Scientist: The target is a plasmid stabilization protein from Polaribacter: MIIKWTDLAYDSFEDEIDFIINKWNKKEALKFSVLVQGFLILLEENPYLGKMSSYKGFRQFVLSTQTKIWYKIDEKMEIIYISFFWNNKKHPTNLIKYLK

The starting antibody Fv is: VH: QVQLVQSGAEVKKPGSSVKVSCKASGGTFRRDTISWVRQAPGQGLEWMGRIIPINGTANYAQKFQGRVTITADKSTSTAYMELSSLRSEDTAVYYCARSGGGGGKPLLRSKMDVWGQGTAVTVSS VL: DIQMTQSPSSLSASVGDRVTITCRASQSVYKWVSWYQQKPGKAPKLLIYAASFLQSGVPSRFSGSGSGTDFTLTITSLQPEDFATYYCQQSYRGLSTFGQGTKVEIK

Computed backbone of the complex, before any changes:
């Protein structure tokens, strides 16, 4: 399947990069980016790898101790939409906004 | 070792088209981003567009929209750039370059670390 | 398209000098800026990616900084092999543009 990113996915990825650089360093941010790349390669061949959530159509996968990736599958178009990256340090009410 | 090898120099007349090839070896072509960049004599670098071969997604600079077509053949690990309605100001060296990571990985996409040798295209009457 | 305005267009410097080149984007590009070195007759060579990450094999005298709209390439002790033209590039959200270049010449 083809992977595409939403605007929110780009923005939340940038937030994660900022979080990691501020908490740790640039080396850890690079490791995170490589981790994301590795997951997306697997996802192209295994679209259902992420766990179905209670929110319609959204799937989630644990990337790290602080970060999940959320995505949707358009089965007709064979497109996987990366919806956003979620940091568990953020307030839960923000997650609900992303899911709507 | 990842390498990009481009097709040879071309001389074209105004109004015609040119199609430059860029063959990749030693890497994961279909998962890369392949960009096309040109440089007119004595001028700076000009980004034309890019393709992600695995999904066939191409994006073009506004200046070239409607004149450039970028394609990829995954079976031969070859990207192509075709520029139509050539003018004398299209005389330039045309480069292909790759960055690792398909699927829109912003940090790795900014890492254009492998460049082809360049293809000289001359447009003259 | 996002414009990248690079300054200065050229500069003269001596071996050992500290050189600073700047780029300004017409809108925020976050950290998605790269820097390239190009010598006559050769393809560009990547120096810095994602604003501040040093490419493997590039000397540590090269450094990059910035986020948003303002970006800087610094060479802390200019060497004879550093006389070249330098370009910045933004790669925000699948499109890209280069700055017009900065030629660094021997004084």
């Amino acid at each position: 399947m083809i992977i595409k990113w939403t605007d929110l996915a780009y923005d939340s990825f940038e937030d994660e990069i900022d979080f990691i650089i501020n908490k740790w360093n640039k080396k850890e941010a690079l490791k995170f980016s490589v981790l994301v790349q590795g997951f997306l390669i697997l996802l192209e061949e295994n679209p259902y790898l992420g766990k179905m959530s209670s929110y319609k159509g959204f799937r989630q996968f644990v990337l790290s101790t602080q970060t999940k990736i959320w995505y949707k599958i358009d089965e007709k178009m064979e497109i996987i939409y990366i919806s956003f990256f979620w940091n568990n340090k953020k307030h839960p009410t923000n997650l609900i906004k992303y899911l709507k | 070792q990842v390498q990009l090898v481009q097709s040879g120099a071309e001389v074209k007349k105004p109004g015609s088209s040119v199609k430059v090839s860029c063959k990749a070896s030693g890497g994961t072509f279909r998962r890369d981003t392949i960009s096309w960049v040109r440089q007119a004599p004595g001028q700076g670098l000009e980004w034309m567009g890019r393709i992600i071969p695995i999904n066939g997604t191409a994006n073009y600079a506004q200046k070239f929209q409607g004149r450039v077509t970028i394609t990829a053949d995954k079976s031969t690990s070859t990207a192509y750039m075709e520029l139509s309605s050539l003018r004398s100001e299209d005389t330039a060296v045309y480069y292909c370059a790759r960055s690792g990571g398909g699927g829109g990985k912003p940090l790795l996409r900014s890492k254009m670390d492998v460049w082809g040798q360049g293809t000289a295209v001359t447009v003259s009457s | 398209d996002i414009q990248m305005t690079q300054s200065p267009s050229s500069l003269s410097a001596s071996v050992g000098d500290r050189v600073t080149i700047t780029c300004r984007a017409s809108q925020s590009v976050y950290k998605w800026v790269s820097w390239y070195q190009q010598k006559p007759g050769k393809a560009p060579k990547l120096l810095i990616y994602a604003a501040s990450f040093l490419q493997s094999g590039v000397p540590s005298r090269f450094s990059g900084s910035g986020s948003g709209t303002d970006f800087t390439l610094t060479i802390t002790s200019l060497q004879p092999e550093d006389f070249a033209t330098y370009y910045c590039q933004q790669s925000y959200r699948g499109l890209s543009t280069f700055g017009q270049g900065t030629k660094v010449e021997i004084k």

Where does it sit?

Colleague: Across the target's helices and a neighbouring strand, with CDR-H3 against Trp5, Tyr10, Phe13 and Gln37. Numbering runs sequentially along each chain; residues marked VH or VL are the antibody's, and the rest are the target's. All structures and outcomes here are model predictions, untested by experiment.

Scientist: The first mutant changes VH proline 106 to tyrosine and VH leucine 108 to tyrosine. The proline rests on Trp5, Tyr10 and Phe13, the leucine on Gln37. What happens?

Colleague: The modelled interface deteriorates sharply, with no reliable placement on the target. Perhaps that aromatic cluster needs proline's compact, rigid ring.

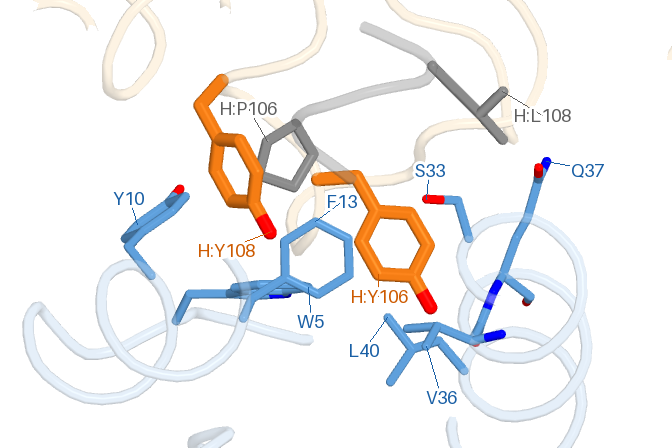
VH proline 106 to tyrosine and leucine 108 to tyrosine, overlaid near Trp5, Phe13 and Gln37, with old side chains gray, new ones orange and target residues blue. Throughout, dashed lines are the polar contacts of just the one model drawn; the text follows the consensus of the predictions, so the two can differ.

Scientist: What about VH lysine 111 to glycine, VL phenylalanine 53 to tyrosine and VL tyrosine 92 to aspartate? The lysine has no lasting contact, the phenylalanine lies against Lys26, and the tyrosine grazes Glu14.

Colleague: A severe deterioration, leaving the pose uncertain. Glycine might loosen CDR-H3, or Glu14 might repel the aspartate.

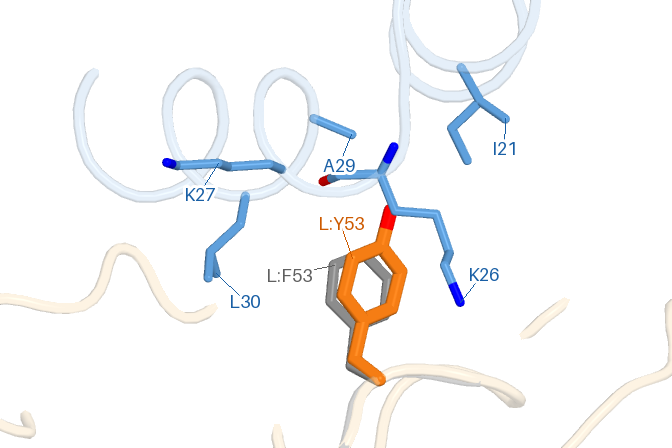
VL phenylalanine 53 to tyrosine, overlaid near Lys26 and Leu30.

Scientist: And VH glycine 103 to valine with VL phenylalanine 53 to histidine? The glycine's backbone hydrogen-bonds to Trp5, and the phenylalanine touches Lys26.

Colleague: The modelled interface deteriorates badly, and no dependable pose emerges. Branched valine may restrict the loop's backbone.

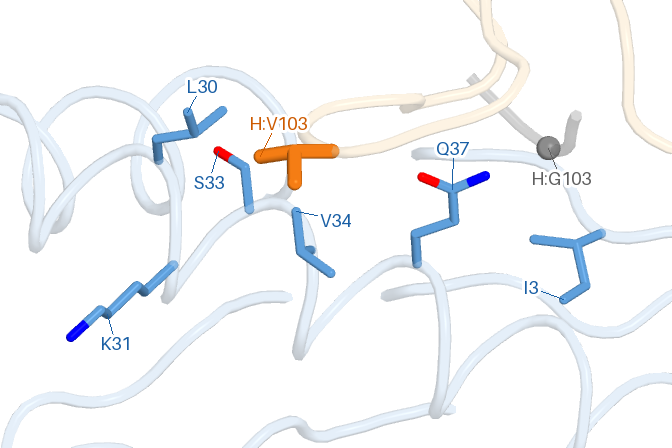
VH glycine 103 to valine, overlaid near Ser33 and Gln37.

Scientist: Take VH arginine 31 to tyrosine, VH asparagine 55 to phenylalanine and VL phenylalanine 53 to tyrosine. The arginine touches Ile41 and pairs with Glu44 and Glu45; the others meet Ile2 and Lys26, respectively.

Colleague: It deteriorates greatly, with no convincing arrangement. Losing the positive charge beside those glutamates could contribute.

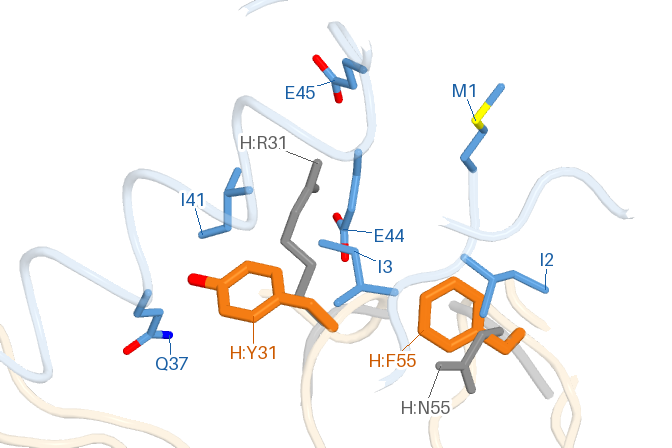
VH arginine 31 to tyrosine and asparagine 55 to phenylalanine, overlaid near Ile2, Glu44 and Glu45.

Scientist: What of VH glycine 103 to asparagine and VH arginine 109 to tryptophan? The glycine has its backbone bond to Trp5, while the arginine brushes Tyr10.

Colleague: The modelled interface improves, making this the best design so far. VH Asn103 lies against Ile3 and hydrogen-bonds to its backbone, while VH Trp109 settles on Tyr10. An amide suits a strand's backbone and a broad ring suits an aromatic neighbour, so either could help.

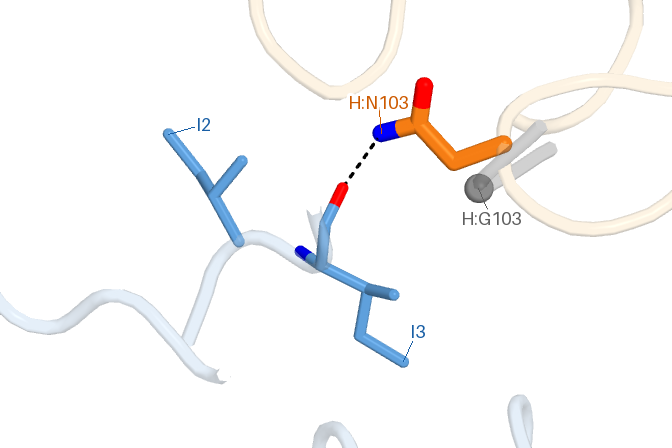
VH glycine 103 to asparagine, beside Ile2 and Ile3.

Scientist: From there, consider VH asparagine 103 to glycine, VH leucine 107 to isoleucine and VL tyrosine 30 to serine. The asparagine holds Ile3 and the leucine touches Ser33. The tyrosine covers Glu14, Ile17 and Asp18, hydrogen-bonding to Asp18 and Glu14's backbone.

Colleague: The deterioration is large. VH Gly103 only skims Ile41, VH Ile107 loses steady contact, and VL Ser30 just bonds to Glu14. A new salt bridge from VL Lys31 to Asp18 apparently cannot offset the lost packing.

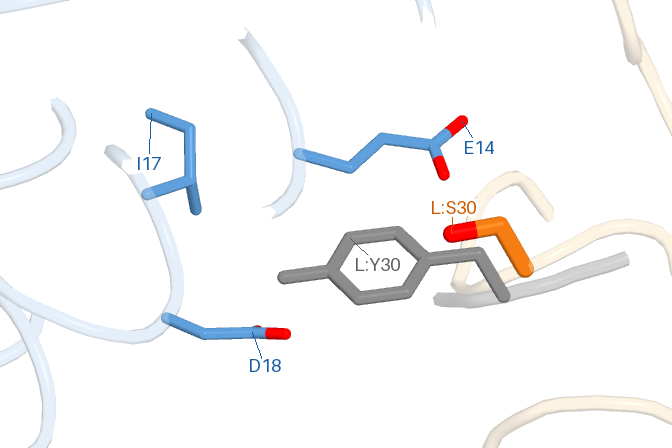
VL tyrosine 30 to serine, beside Glu14, Ile17 and Asp18.

Scientist: How about VH lysine 105 to threonine, VH leucine 108 to tyrosine and VL serine 52 to asparagine? The lysine leans on Gln37, the leucine grazes Leu30, Ser33 and Gln37, and the serine makes a backbone bond with Lys26.

Colleague: Together they improve the modelled interface and carry forward. VH Thr105 nestles against Phe13 and Val36 and hydrogen-bonds with Ser33 and Gln37. VH Tyr108 rests on Gln37, and VL Asn52 keeps the backbone bond. A short polar side chain may fit this helix better than lysine, though no replacement is isolated.

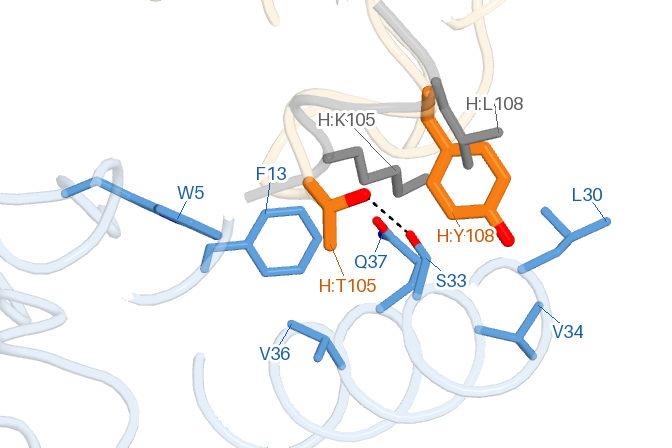
VH lysine 105 to threonine and leucine 108 to tyrosine, near Phe13, Ser33 and Gln37.

Scientist: Then VH tyrosine 108 to lysine with VL arginine 93 to leucine? The tyrosine touches Gln37; the arginine lies on Tyr10 and forms salt bridges with Asp7 and Asp11.

Colleague: The modelled interface deteriorates steeply, leaving no trustworthy pose. Leucine cannot pair with aspartates, which may be part of the reason.

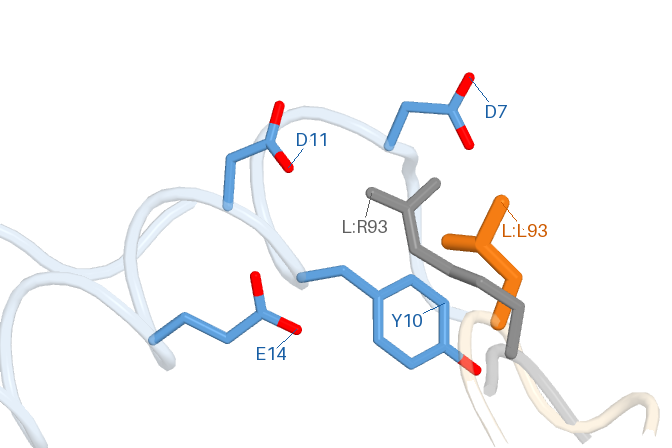
VL arginine 93 to leucine, near Asp7, Tyr10 and Asp11.

Scientist: Suppose VH takes arginine 31 to phenylalanine, glycine 101 to leucine and leucine 107 to asparagine. These currently touch Ile41, brush Gln37, and rest on Leu30 and Ser33, respectively.

Colleague: That brings a major deterioration. VH Phe31 keeps Ile41 and VH Leu101 meets Gln37, but VH Asn107 disengages. VH Thr105 loses Phe13 and Ser33, while VH Trp109 reaches Leu30 and Ser33, suggesting an unfavourable loop rearrangement.

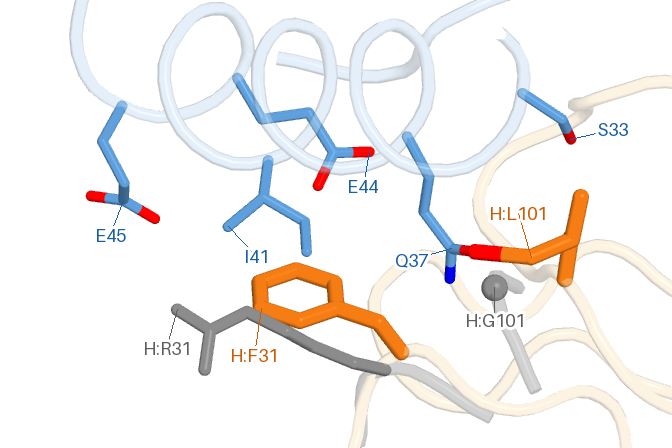
VH arginine 31 to phenylalanine and glycine 101 to leucine, near Gln37 and Ile41.

Scientist: And VH threonine 105 to asparagine with VL phenylalanine 53 to tyrosine? The threonine contacts Phe13, Ser33, Val36 and Gln37; the phenylalanine lies over Lys26 and Leu30.

Colleague: The modelled interface improves, and this becomes the best design so far. VH Asn105 hydrogen-bonds to Gln37 and Ser33's backbone. VL Tyr53 keeps the ring's packing and adds bonds to the Lys26 and Leu30 backbones. Elsewhere, VH Asn103 gains Trp5 and Leu40, and VL Trp32 gains Ile17. The added hydrogen bonds plausibly help, so the earlier setbacks with this tyrosine may reflect its companions.

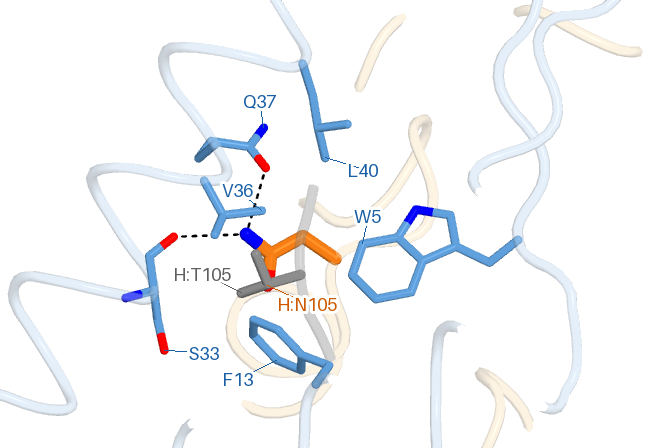
VH threonine 105 to asparagine, near Ser33, Val36 and Gln37.

Scientist: What about VL tyrosine 30 to isoleucine and VL tryptophan 32 to tyrosine? The tyrosine spans Glu14, Ile17 and Asp18; the tryptophan covers Phe13 and Ile17 and bonds to Glu14.

Colleague: It deteriorates drastically. The pose shifts, neither new residue keeps a stable contact, and VL Lys31 leaves Ile21. The original rings probably help anchor CDR-L1.

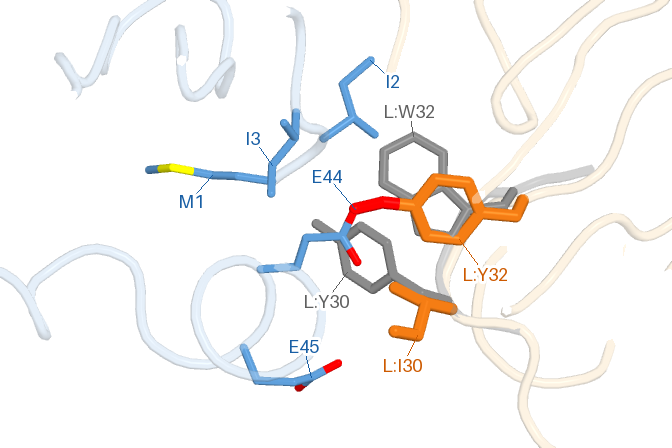
VL tyrosine 30 to isoleucine and tryptophan 32 to tyrosine, with the old binder overlaid on the new pose near Ile2, Glu44 and Glu45.

Scientist: And VH arginine 31 to lysine with VL tyrosine 30 to isoleucine? The arginine meets Ile41 and Glu44, and the tyrosine has the same helix contacts.

Colleague: The modelled interface deteriorates heavily, and its placement is unresolved. Lysine preserves the charge, but isoleucine offers neither ring nor hydroxyl, a possible cause.

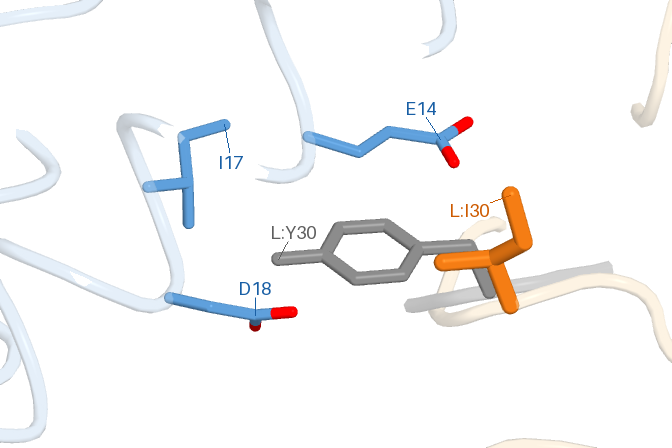
VL tyrosine 30 to isoleucine, overlaid near Glu14, Ile17 and Asp18.

Scientist: Consider VH asparagine 55 to lysine, VL tyrosine 53 to leucine and VL tyrosine 92 to valine. In order, they touch Ile2, hold Lys26 and Leu30, and skim Glu14.

Colleague: Deterioration is severe, without a credible pose. Leucine cannot make the hydroxyl's bonds, but the contacts don't single out a cause.

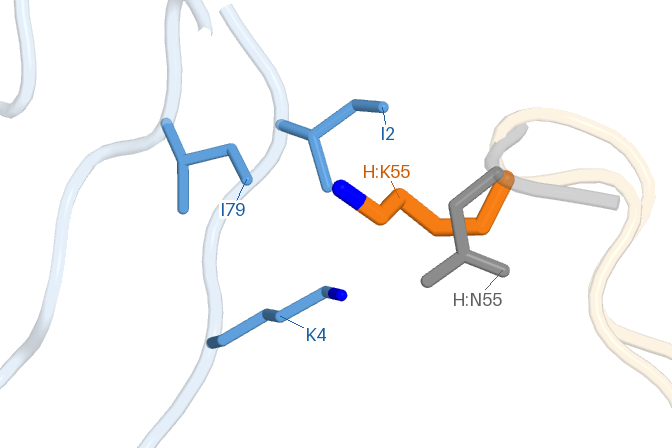
VH asparagine 55 to lysine, overlaid near Ile2 and Lys4.

Scientist: How do VH arginine 31 to lysine, VH tyrosine 108 to tryptophan and VL tyrosine 53 to phenylalanine fare? The arginine meets Ile41 and Glu44, the VH tyrosine Gln37, and the VL tyrosine Lys26 and Leu30.

Colleague: The modelled interface deteriorates. VH Lys31 keeps the salt bridge but loses Ile41, while VH Trp108 adds Val34. VL Phe53 still packs but lacks the hydrogen bonds, and VL Trp32 loses Ile17. Those losses seem to outweigh the gain.

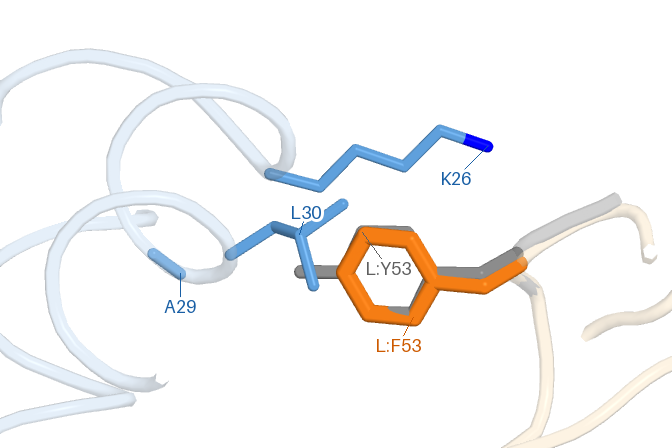
VL tyrosine 53 to phenylalanine, beside Lys26, Ala29 and Leu30.

Scientist: What of VH glycine 104 to glutamine and VL tyrosine 30 to lysine? The glycine brushes Trp5 and Tyr10; the tyrosine spans Glu14, Ile17 and Asp18.

Colleague: This mutant deteriorates too. VH Gln104 reaches Gln37 and Leu40 and bonds to Glu44. VL Lys30 pairs with Glu14, but both it and VL Trp32 lose Ile17. Charge may be a poor substitute for that coverage.

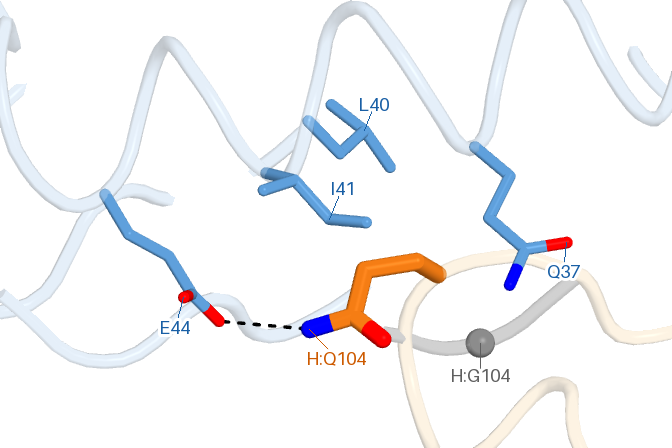
VH glycine 104 to glutamine, with the old binder overlaid on the new pose near Gln37, Leu40 and Glu44.

Scientist: And VL tyrosine 30 to tryptophan with VL tyrosine 53 to arginine? The former bonds to Glu14 and Asp18, the latter to Lys26 and Leu30.

Colleague: The modelled interface deteriorates sharply, and no clear pose remains. Tryptophan may not reproduce tyrosine's bonding geometry, and Lys26 could repel arginine.

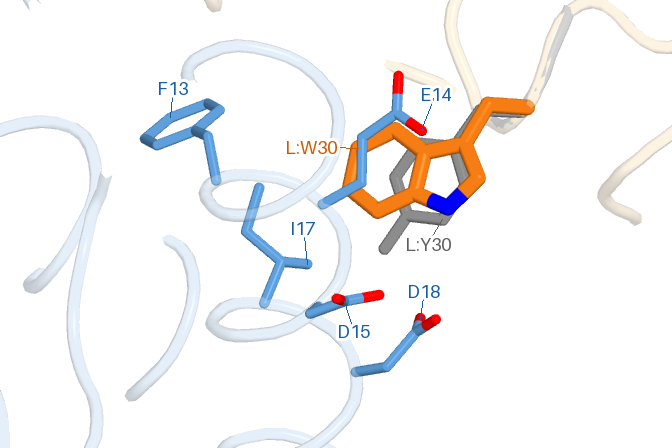
VL tyrosine 30 to tryptophan, overlaid near Glu14, Ile17 and Asp18.

Scientist: Which design is best overall?

Colleague: The one that gains VH Asn103, Asn105, Tyr108 and Trp109, plus VL Asn52 and Tyr53. Its modelled interface is confident and greatly improved over the start: VH: QVQLVQSGAEVKKPGSSVKVSCKASGGTFRRDTISWVRQAPGQGLEWMGRIIPINGTANYAQKFQGRVTITADKSTSTAYMELSSLRSEDTAVYYCARSGGGNGNPLYWSKMDVWGQGTAVTVSS VL: DIQMTQSPSSLSASVGDRVTITCRASQSVYKWVSWYQQKPGKAPKLLIYAANYLQSGVPSRFSGSGSGTDFTLTITSLQPEDFATYYCQQSYRGLSTFGQGTKVEIK

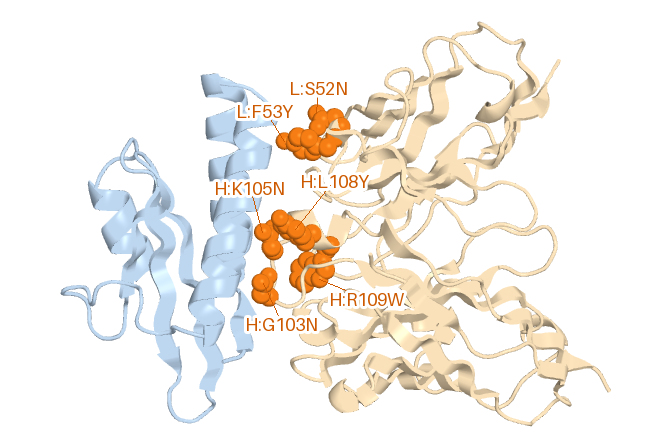
The whole final complex, with the target pale blue, the binder pale orange and side chains differing from the start as orange spheres.

Scientist: So what does this target want?

Colleague: The predictions favor compact VH Pro106 against Trp5, Tyr10 and Phe13, aromatic VH Trp109 on Tyr10, and VH Leu107 on Leu30 and Ser33. Small amides at VH 103 and 105 supply hydrogen bonds around Trp5, Ser33 and Gln37, with VH Tyr108 alongside. Rings that also hydrogen-bond suit the flanks: VL Tyr30 and Trp32 around Glu14 and Ile17, and VL Tyr53 at Lys26 and Leu30. Arginines at VH 30, VH 31 and VL 93 complement Glu44 and Asp11.

The predictions argue against replacing VL Tyr30, VH Pro106 or VH Leu107, or giving up those charges or the VL Tyr53 hydroxyl. Since replacements always come in groups, each individual preference remains an inference.